Student: The target is Rpo5, a DNA-directed RNA polymerase subunit from the TACK group, with this sequence: MRSSSKKKIDISNHELVPKHEILQLEEAYKLVKELGIKPEQLPWIRASDPVAKSIGAKPGDIIKITRKSPFTGESVTYRYVITG

The starting antibody Fv is: VH: EVQLVESGPALVKPTQTLTLTCSFSGFSLSTSVIILSWIRQPPGKALEWLALIIFDDDDDYITYSSSLKTRLTISKDTSKSQVVLTMTNMDPVDTATYYCARVREDSDTGAPSIDLWGRGTLVTVSS VL: QPVLTQPPSASGTPGQRVTISCSGSSSIIDDYDISWYQQVPGTAPKLLIYGANYRPSGVPDRFSGSKSATSASLAISGLQSEDEADYYCAAIKIFIKEPGVFGGGTKLTVL

A model of the two together, with the target as the first chain:
Amino acid sequence: MRSSSKKKIDISNHELVPKHEILQLEEAYKLVKELGIKPEQLPWIRASDPVAKSIGAKPGDIIKITRKSPFTGESVTYRYVITG
Amino acid sequence: EVQLVESGPALVKPTQTLTLTCSFSGFSLSTSVIILSWIRQPPGKALEWLALIIFDDDDDYITYSSSLKTRLTISKDTSKSQVVLTMTNMDPVDTATYYCARVREDSDTGAPSIDLWGRGTLVTVSS
Amino acid sequence: QPVLTQPPSASGTPGQRVTISCSGSSSIIDDYDISWYQQVPGTAPKLLIYGANYRPSGVPDRFSGSKSATSASLAISGLQSEDEADYYCAAIKIFIKEPGVFGGGTKLTVL
């Protein structure tokens, strides 16, 4: 059961499939230091989440999510990976 | 040139507080964070993780062994290139060699490991 | 509290291949990074394997590691008398409440 990918090419490459990257330790440490928080105070994502699994994210990782939108431009959010 | 040296008393009495110092050298704090850990080993027994600290000149992130956390305090003094572990209410079962160790993430894989160990310092708690 | 289980002992003769297992839950073996340490009696441990199967510079290629969902293994091929030591696996993860745990250790005897 697979719909035509041609119909979704721009949508799947832009807004519906945001880029997910695991931060290196230095980046993660600097982020939480700049925000003045502990890593576990970031919004959570489970290690079992399909996108987290697909990039190999593990509990304790911080994921940077970059979303591009024709209306608001680029936005960045962060998630802390938890067990489950 | 990167070195870790543990120091502290060889003998403590029961109920006393143990203070151990890890002196580190060859590290650059201005461009990277440091991860150090305290690990102990009772004579003839297994390695046991005690505490971990991630730090730079300004801030830190600390975790403790859940079974020992009420007895442990770890802190840094980057002006002296030291990390200090305090363990309260010592008991003869706490007799062990105490190690300071560096945790490093591999730059290619991101995998953390203990890539440098101090020689350890034996602490005996009298009966 | 995470647990890693190793056999308490292993043995082999020079030239043989021996394996040392490290068992745990999939939440530990899959979610943490596994590393292996050699400790010659009276000395501090030293790193043999990180990331389950990578060797740091200076470790002979006769040491190798692997893992599955609930187990990690250290293999030593071409066993030598100097390999007689205690071997520990560890699971390590940064930015987590339980950042590290060691296995109970395996005493390897070279016959």

Where do they meet?

Tutor: The target site spans helical residues L25, E26, A28, Y29, V32, K33, P39 and E40, strand residues G60, D61, I62 and Y80, and loop residues Q24, K58 and P59. Antibody residues carry VH or VL, numbered sequentially along each chain. Every structure and outcome here is a prediction, with no measurement behind it.

Student: With the starting design as the baseline, what does VL D31S + F95Q do?

Tutor: Computed binding falls sharply, and no reliable pose emerges. In the baseline, VL D31 rests against target P59, while VL F95, in CDR-L3, contacts target L25, A28, Y29, P39 and G60 and hydrogen-bonds through its backbone to Y80. Polar glutamine probably suits that largely nonpolar pocket poorly.

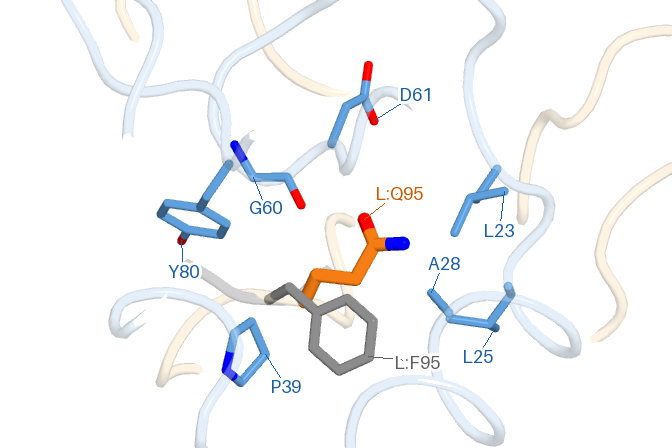
VL F95Q near target L25, A28, P39 and Y80, with the old side chain gray, the new one orange and target residues blue. In every panel, a dashed line is a polar contact in that particular model; the description keeps to bonds found in a majority of the models.

Student: What about VH D60I + VL D30W + VL K93L?

Tutor: Computed binding holds level. VL position 30 loses its backbone hydrogen bond to target K58, and VL position 93 its salt bridge to target D61. VH position 60 still only grazes target Y29. The pose shifts and VL Y32 meets target P59, which may compensate.

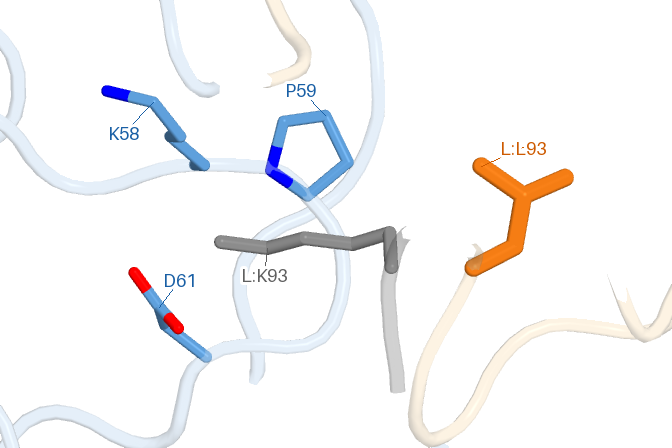
VL K93L beside target K58, P59 and D61.

Student: And VH I54T + F55I, in CDR-H2?

Tutor: Computed binding goes far down, leaving no dependable pose. VH I54 lies against target Y29 in the baseline, and smaller, polar threonine may cover that ring less well. VH F55 hardly reaches it, but could help shape the loop.

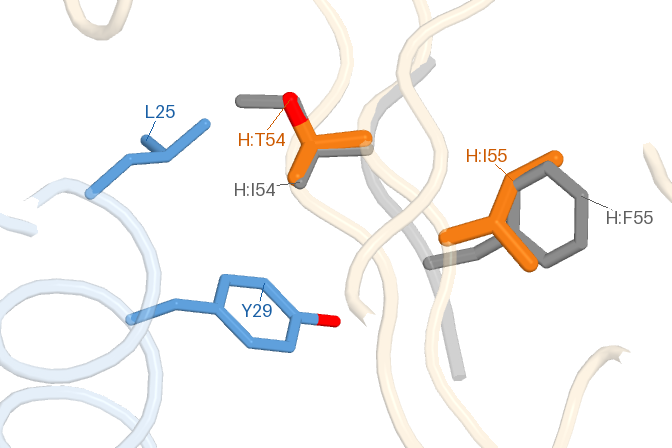
VH I54T and F55I with target L25 and Y29.

Student: How does VH F55M + D56Y fare?

Tutor: There is a large drop in computed binding. VH D56 hydrogen-bonds to target Y29 and pairs with positively charged K33. Tyrosine lies against target Y29 and K30 but makes neither polar link, a plausible cost. VH M55 finds no stable contact, and VH V33 loses target Y29.

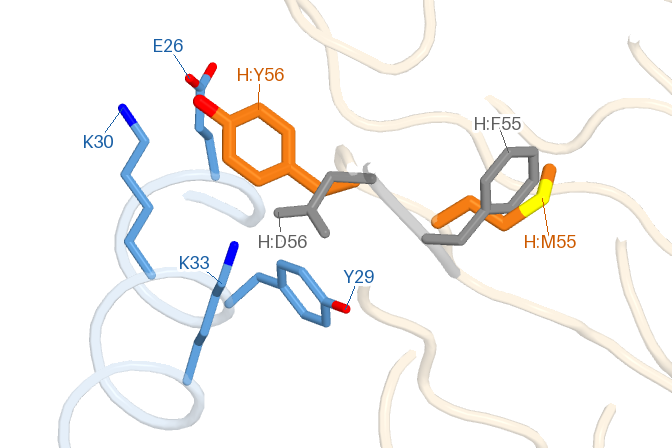
VH D56Y and F55M near target Y29, K30 and K33.

Student: What happens with VH Y61R + VL D30S?

Tutor: Computed binding is about unchanged. Arginine leans on target P39 as tyrosine does, perhaps using its long hydrocarbon stem. VL S30 gives up the backbone hydrogen bond to target K58, so that bond again looks dispensable.

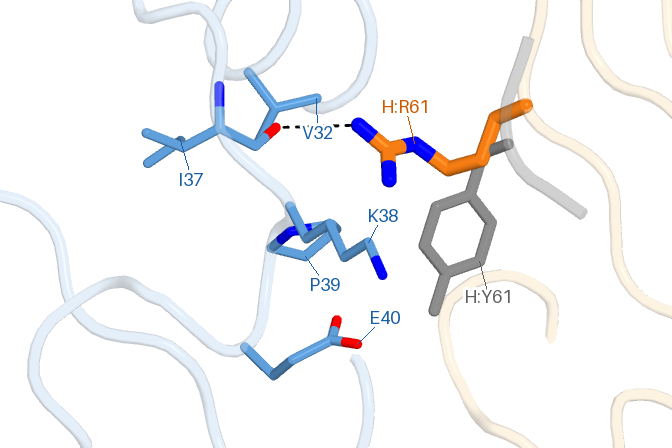
VH Y61R beside target K38, P39 and E40.

Student: Take VH V33L + VH D56Q + VL D31L.

Tutor: Computed binding goes down. VH L33, in CDR-H1, adds target E26 to its contacts with L25 and Y29, and VL L31 keeps target P59. Neutral VH Q56, however, only brushes target Y29 and forms no salt bridge with K33, making it the likeliest cause.

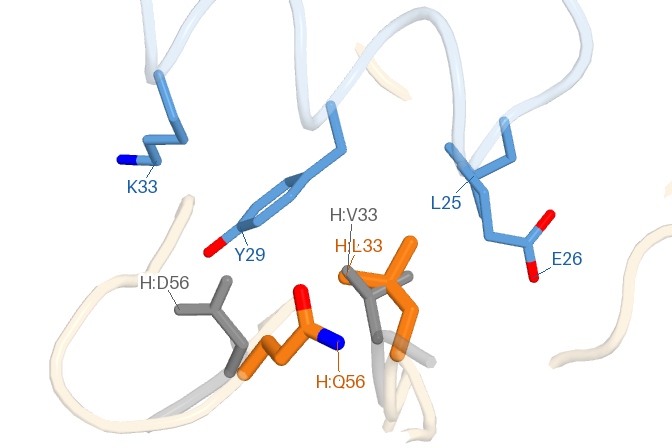
VH V33L and D56Q with target L25, E26, Y29 and K33.

Student: VH V33T + VH D56E + VL I94L?

Tutor: That sends computed binding steeply down, with no trustworthy pose. Glutamate keeps the charge but may be too long for the aspartate's links to target Y29 and K33, while threonine puts a hydroxyl beside nonpolar L25. VL I94 is only marginally in contact beforehand. Their effects can't be separated.

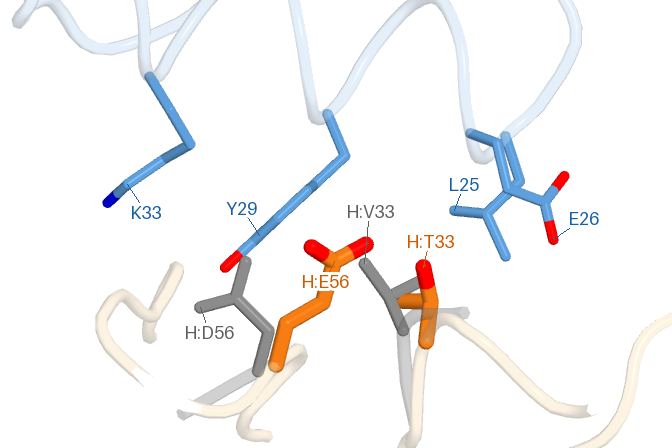
VH V33T and D56E near target L25, Y29 and K33.

Student: What comes of VL D30Q + F95V + I96Y?

Tutor: Computed binding drops heavily, and the pose is uncertain. Valine is nonpolar but probably too short to fill the pocket around VL F95. Tyrosine also adds bulk where VL I96 meets target P59, and VL position 30 has already tolerated other changes.

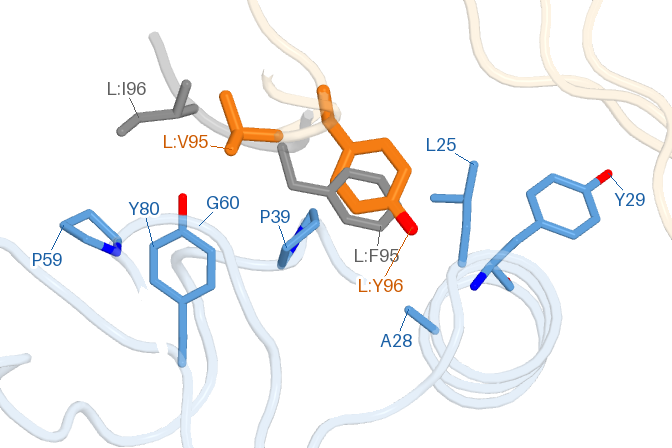
VL F95V and I96Y among target L25, Y29, P39 and P59.

Student: And VH S32Q + VL F95Y?

Tutor: No real change in computed binding. Tyrosine keeps an aromatic ring against target L25, A28, P39 and G60, preserves the backbone link to Y80, and hydrogen-bonds to the backbone of Y29. The pocket seems to have room for a hydroxyl. VH position 32 loses only a faint touch on target E26.

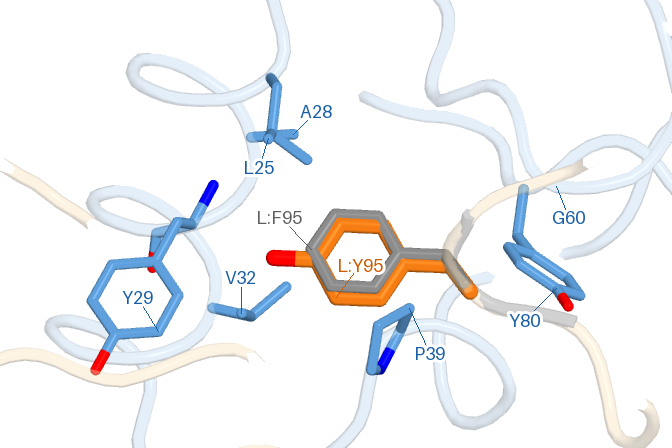
VL F95Y with target L25, A28, Y29, P39 and Y80.

Student: What does VH F55L + D59E give?

Tutor: Much lower computed binding, without a credible pose. In the baseline, VH D59 lies against target K33 and makes a backbone hydrogen bond to Y29. A longer side chain might disturb that fit, though every variant replacing VH F55 has also fallen.

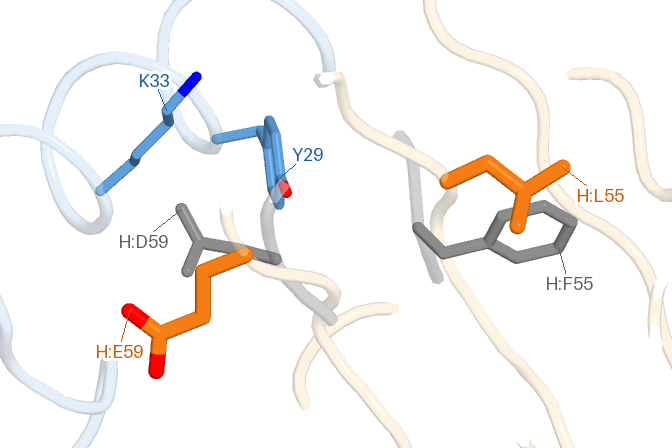
VH D59E and F55L near target Y29 and K33.

Student: Consider VH D56V + VH Y61K + VL F95Y.

Tutor: Computed binding plunges, and the antibody has no clear placement. VL Y95 was tolerated earlier, as was a positive residue at VH position 61, beside target P39. Suspicion therefore falls on valine, which cannot reproduce the aspartate's polar links to target Y29 and K33.

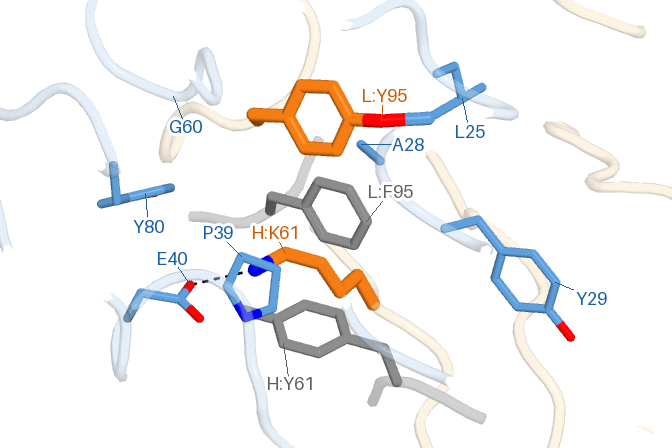
VL F95Y and VH Y61K near target L25, Y29, P39 and E40.

Student: How about VL D31S + F95S + I96L?

Tutor: Down goes computed binding. Of the ring's target partners, little VL S95 keeps only G60, and VL S31 leaves target P59. The pose shifts, and VL L96 now meets target L25 and P39, apparently an incomplete substitute for the ring.

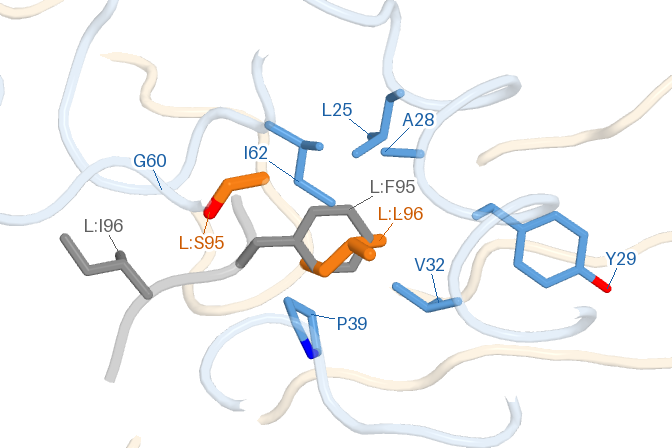
VL F95S and I96L with target L25, A28, P39 and G60.

Student: VL D30S + F95R?

Tutor: Computed binding is far lower, and no pose is convincing. Since VL D30S appeared in a variant that held level, arginine is the probable cause. It would bring a charge into the nonpolar pocket by target L25, A28 and P39.

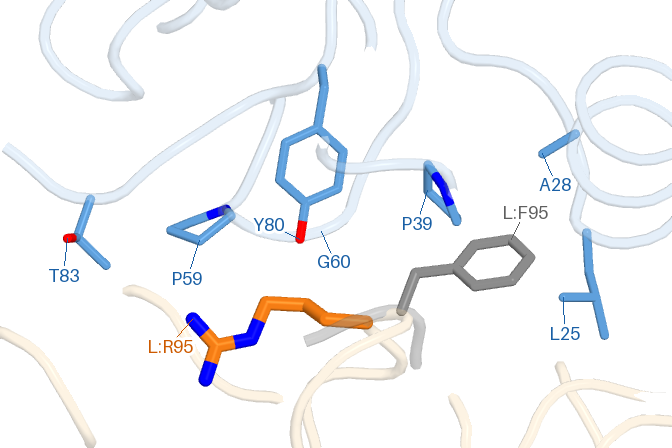
VL F95R overlaid on the baseline pose, near target L25, A28, P39 and Y80.

Student: What about VH V33I + VH D60S + VL D30G?

Tutor: Computed binding goes up, and this variant becomes the baseline. VH I33 contacts target E26 and Y29, where valine contacts L25 and Y29, so its extra carbon may fit the helix better. VH S60 and VL G30 only skim the target, though losing two negative charges could matter too. The contacts don't single out a cause.

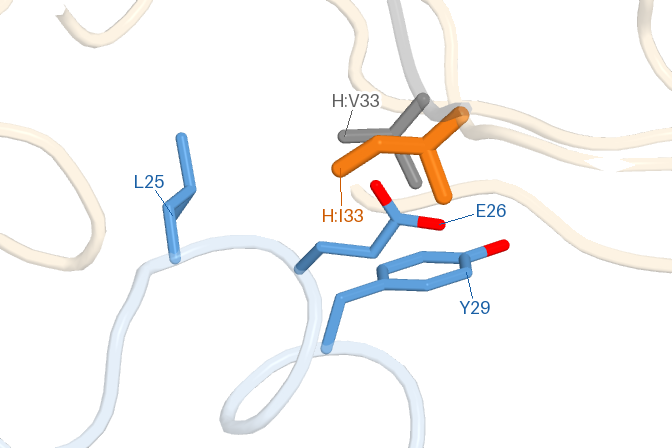
VH V33I beside target L25, E26 and Y29.

Student: From there, what does VH P112F + VL I94P do?

Tutor: It raises computed binding, and both mutations carry into the new baseline. VH P112, in CDR-H3, has no lasting target contact, whereas phenylalanine reaches target L25. VL P94 keeps its contact with that leucine and may stiffen CDR-L3. VH I54 also gains target L25, and VL F95 gains target G60 and I62. Fuller burial of nonpolar surface is a reasonable explanation for the pair's effect.

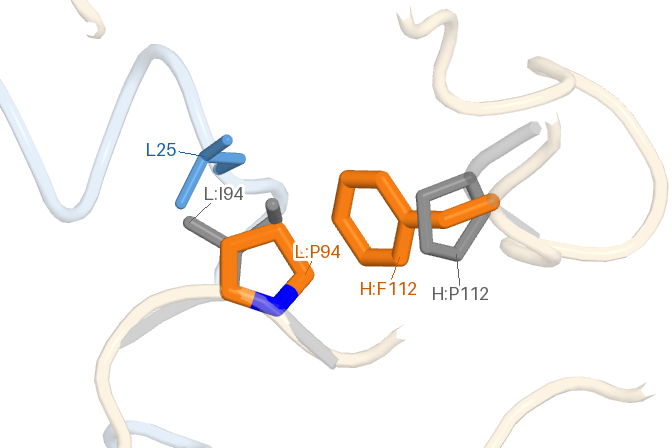
VL I94P and VH P112F around target L25.

Student: And VH I35L + S107K?

Tutor: Computed binding stays much the same, so the baseline stands. Leucine covers target L25 as isoleucine does, a like-for-like swap, and VH position 107 remains at the fringe, by target Q24. VH Y61 gains target K38 without evident benefit.

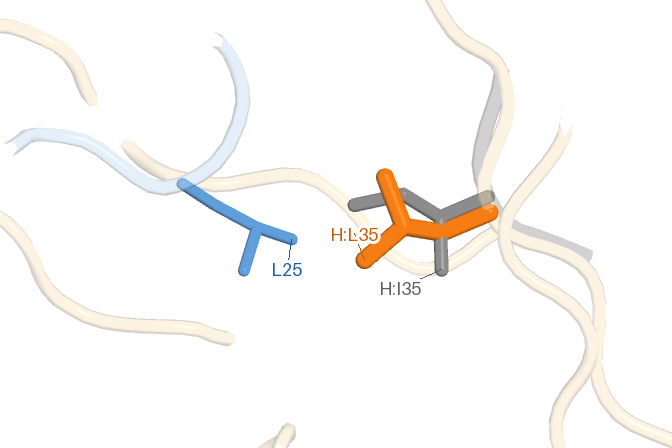
VH I35L next to target L25.

Student: What follows from VH S32I + I33N + D59L?

Tutor: A steep fall in computed binding, with the pose unresolved. Polar asparagine replaces an isoleucine that covers target L25, E26 and Y29 in the current baseline, and leucine removes a negative charge beside K33. Either could hurt, while VH S32 is peripheral.

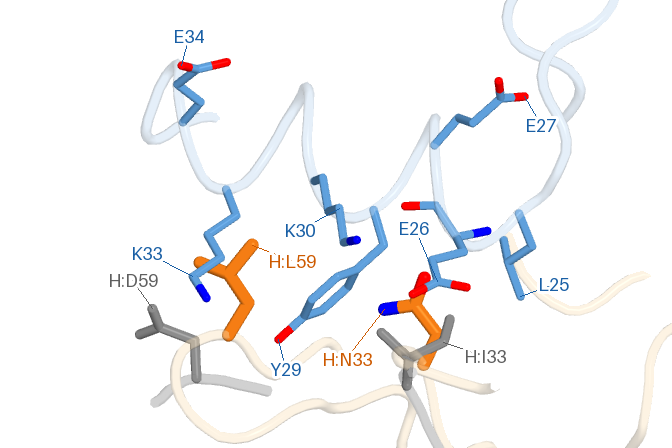
VH D59L and I33N overlaid on the baseline pose, near target L25, E26, Y29 and K33.

Student: How does VH D59P + VH F112L + VL F95L do?

Tutor: Computed binding goes down a long way. VH P59 keeps the backbone hydrogen bond to target Y29 but leaves K33, and VH L112 still touches target L25. VL L95 holds target L25, A28 and P39 but loses Y29, G60, I62 and the bond to Y80. Nonpolar character alone seems insufficient there, though the other mutations may contribute.

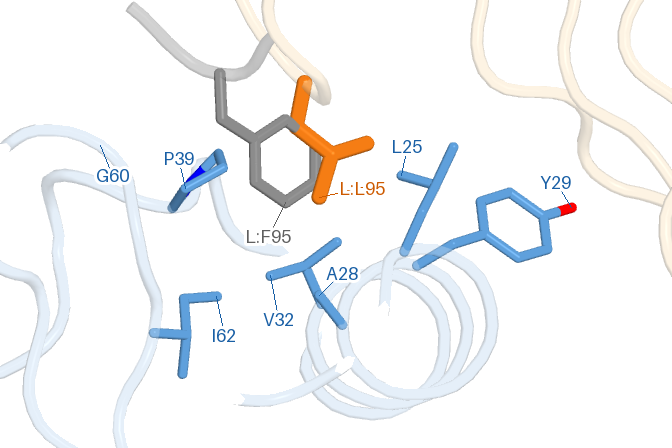
VL F95L among target L25, A28, Y29, P39 and I62.

Student: Which design comes out best overall?

Tutor: The one carrying VH V33I + D60S + P112F and VL D30G + I94P. Its computed binding is far above the start's, and its interface is confidently predicted: VH: EVQLVESGPALVKPTQTLTLTCSFSGFSLSTSIIILSWIRQPPGKALEWLALIIFDDDDSYITYSSSLKTRLTISKDTSKSQVVLTMTNMDPVDTATYYCARVREDSDTGAFSIDLWGRGTLVTVSS VL: QPVLTQPPSASGTPGQRVTISCSGSSSIIGDYDISWYQQVPGTAPKLLIYGANYRPSGVPDRFSGSKSATSASLAISGLQSEDEADYYCAAIKPFIKEPGVFGGGTKLTVL

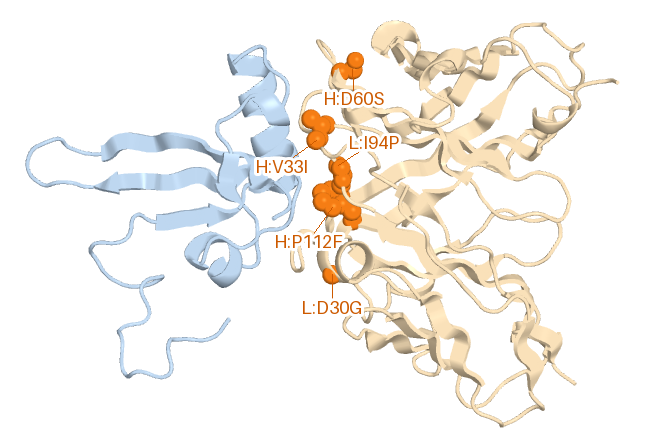
The whole final complex, with the target pale blue, the antibody pale orange and side chains that differ from the start as orange spheres.

Student: So what does this target want from a binder?

Tutor: The predictions favor an aromatic ring, phenylalanine or tyrosine, at VL position 95, in the pocket formed by target L25, A28, Y29 and P39. They favor nonpolar cover for target L25 and Y29, supplied by VH I33, I35, I54 and F112 and VL P94. They also favor aspartates at VH positions 56 and 59, facing target Y29 and K33, with VH D58 adding a salt bridge to K33 in the final model.

VL positions 30 and 93 and VH positions 60, 61 and 107 look more forgiving. Avoid nonaromatic residues at VL position 95, polar ones at VH positions 33 and 54, and replacements for VH F55, D56 or D59. Because every variant combines mutations, these preferences remain inferences.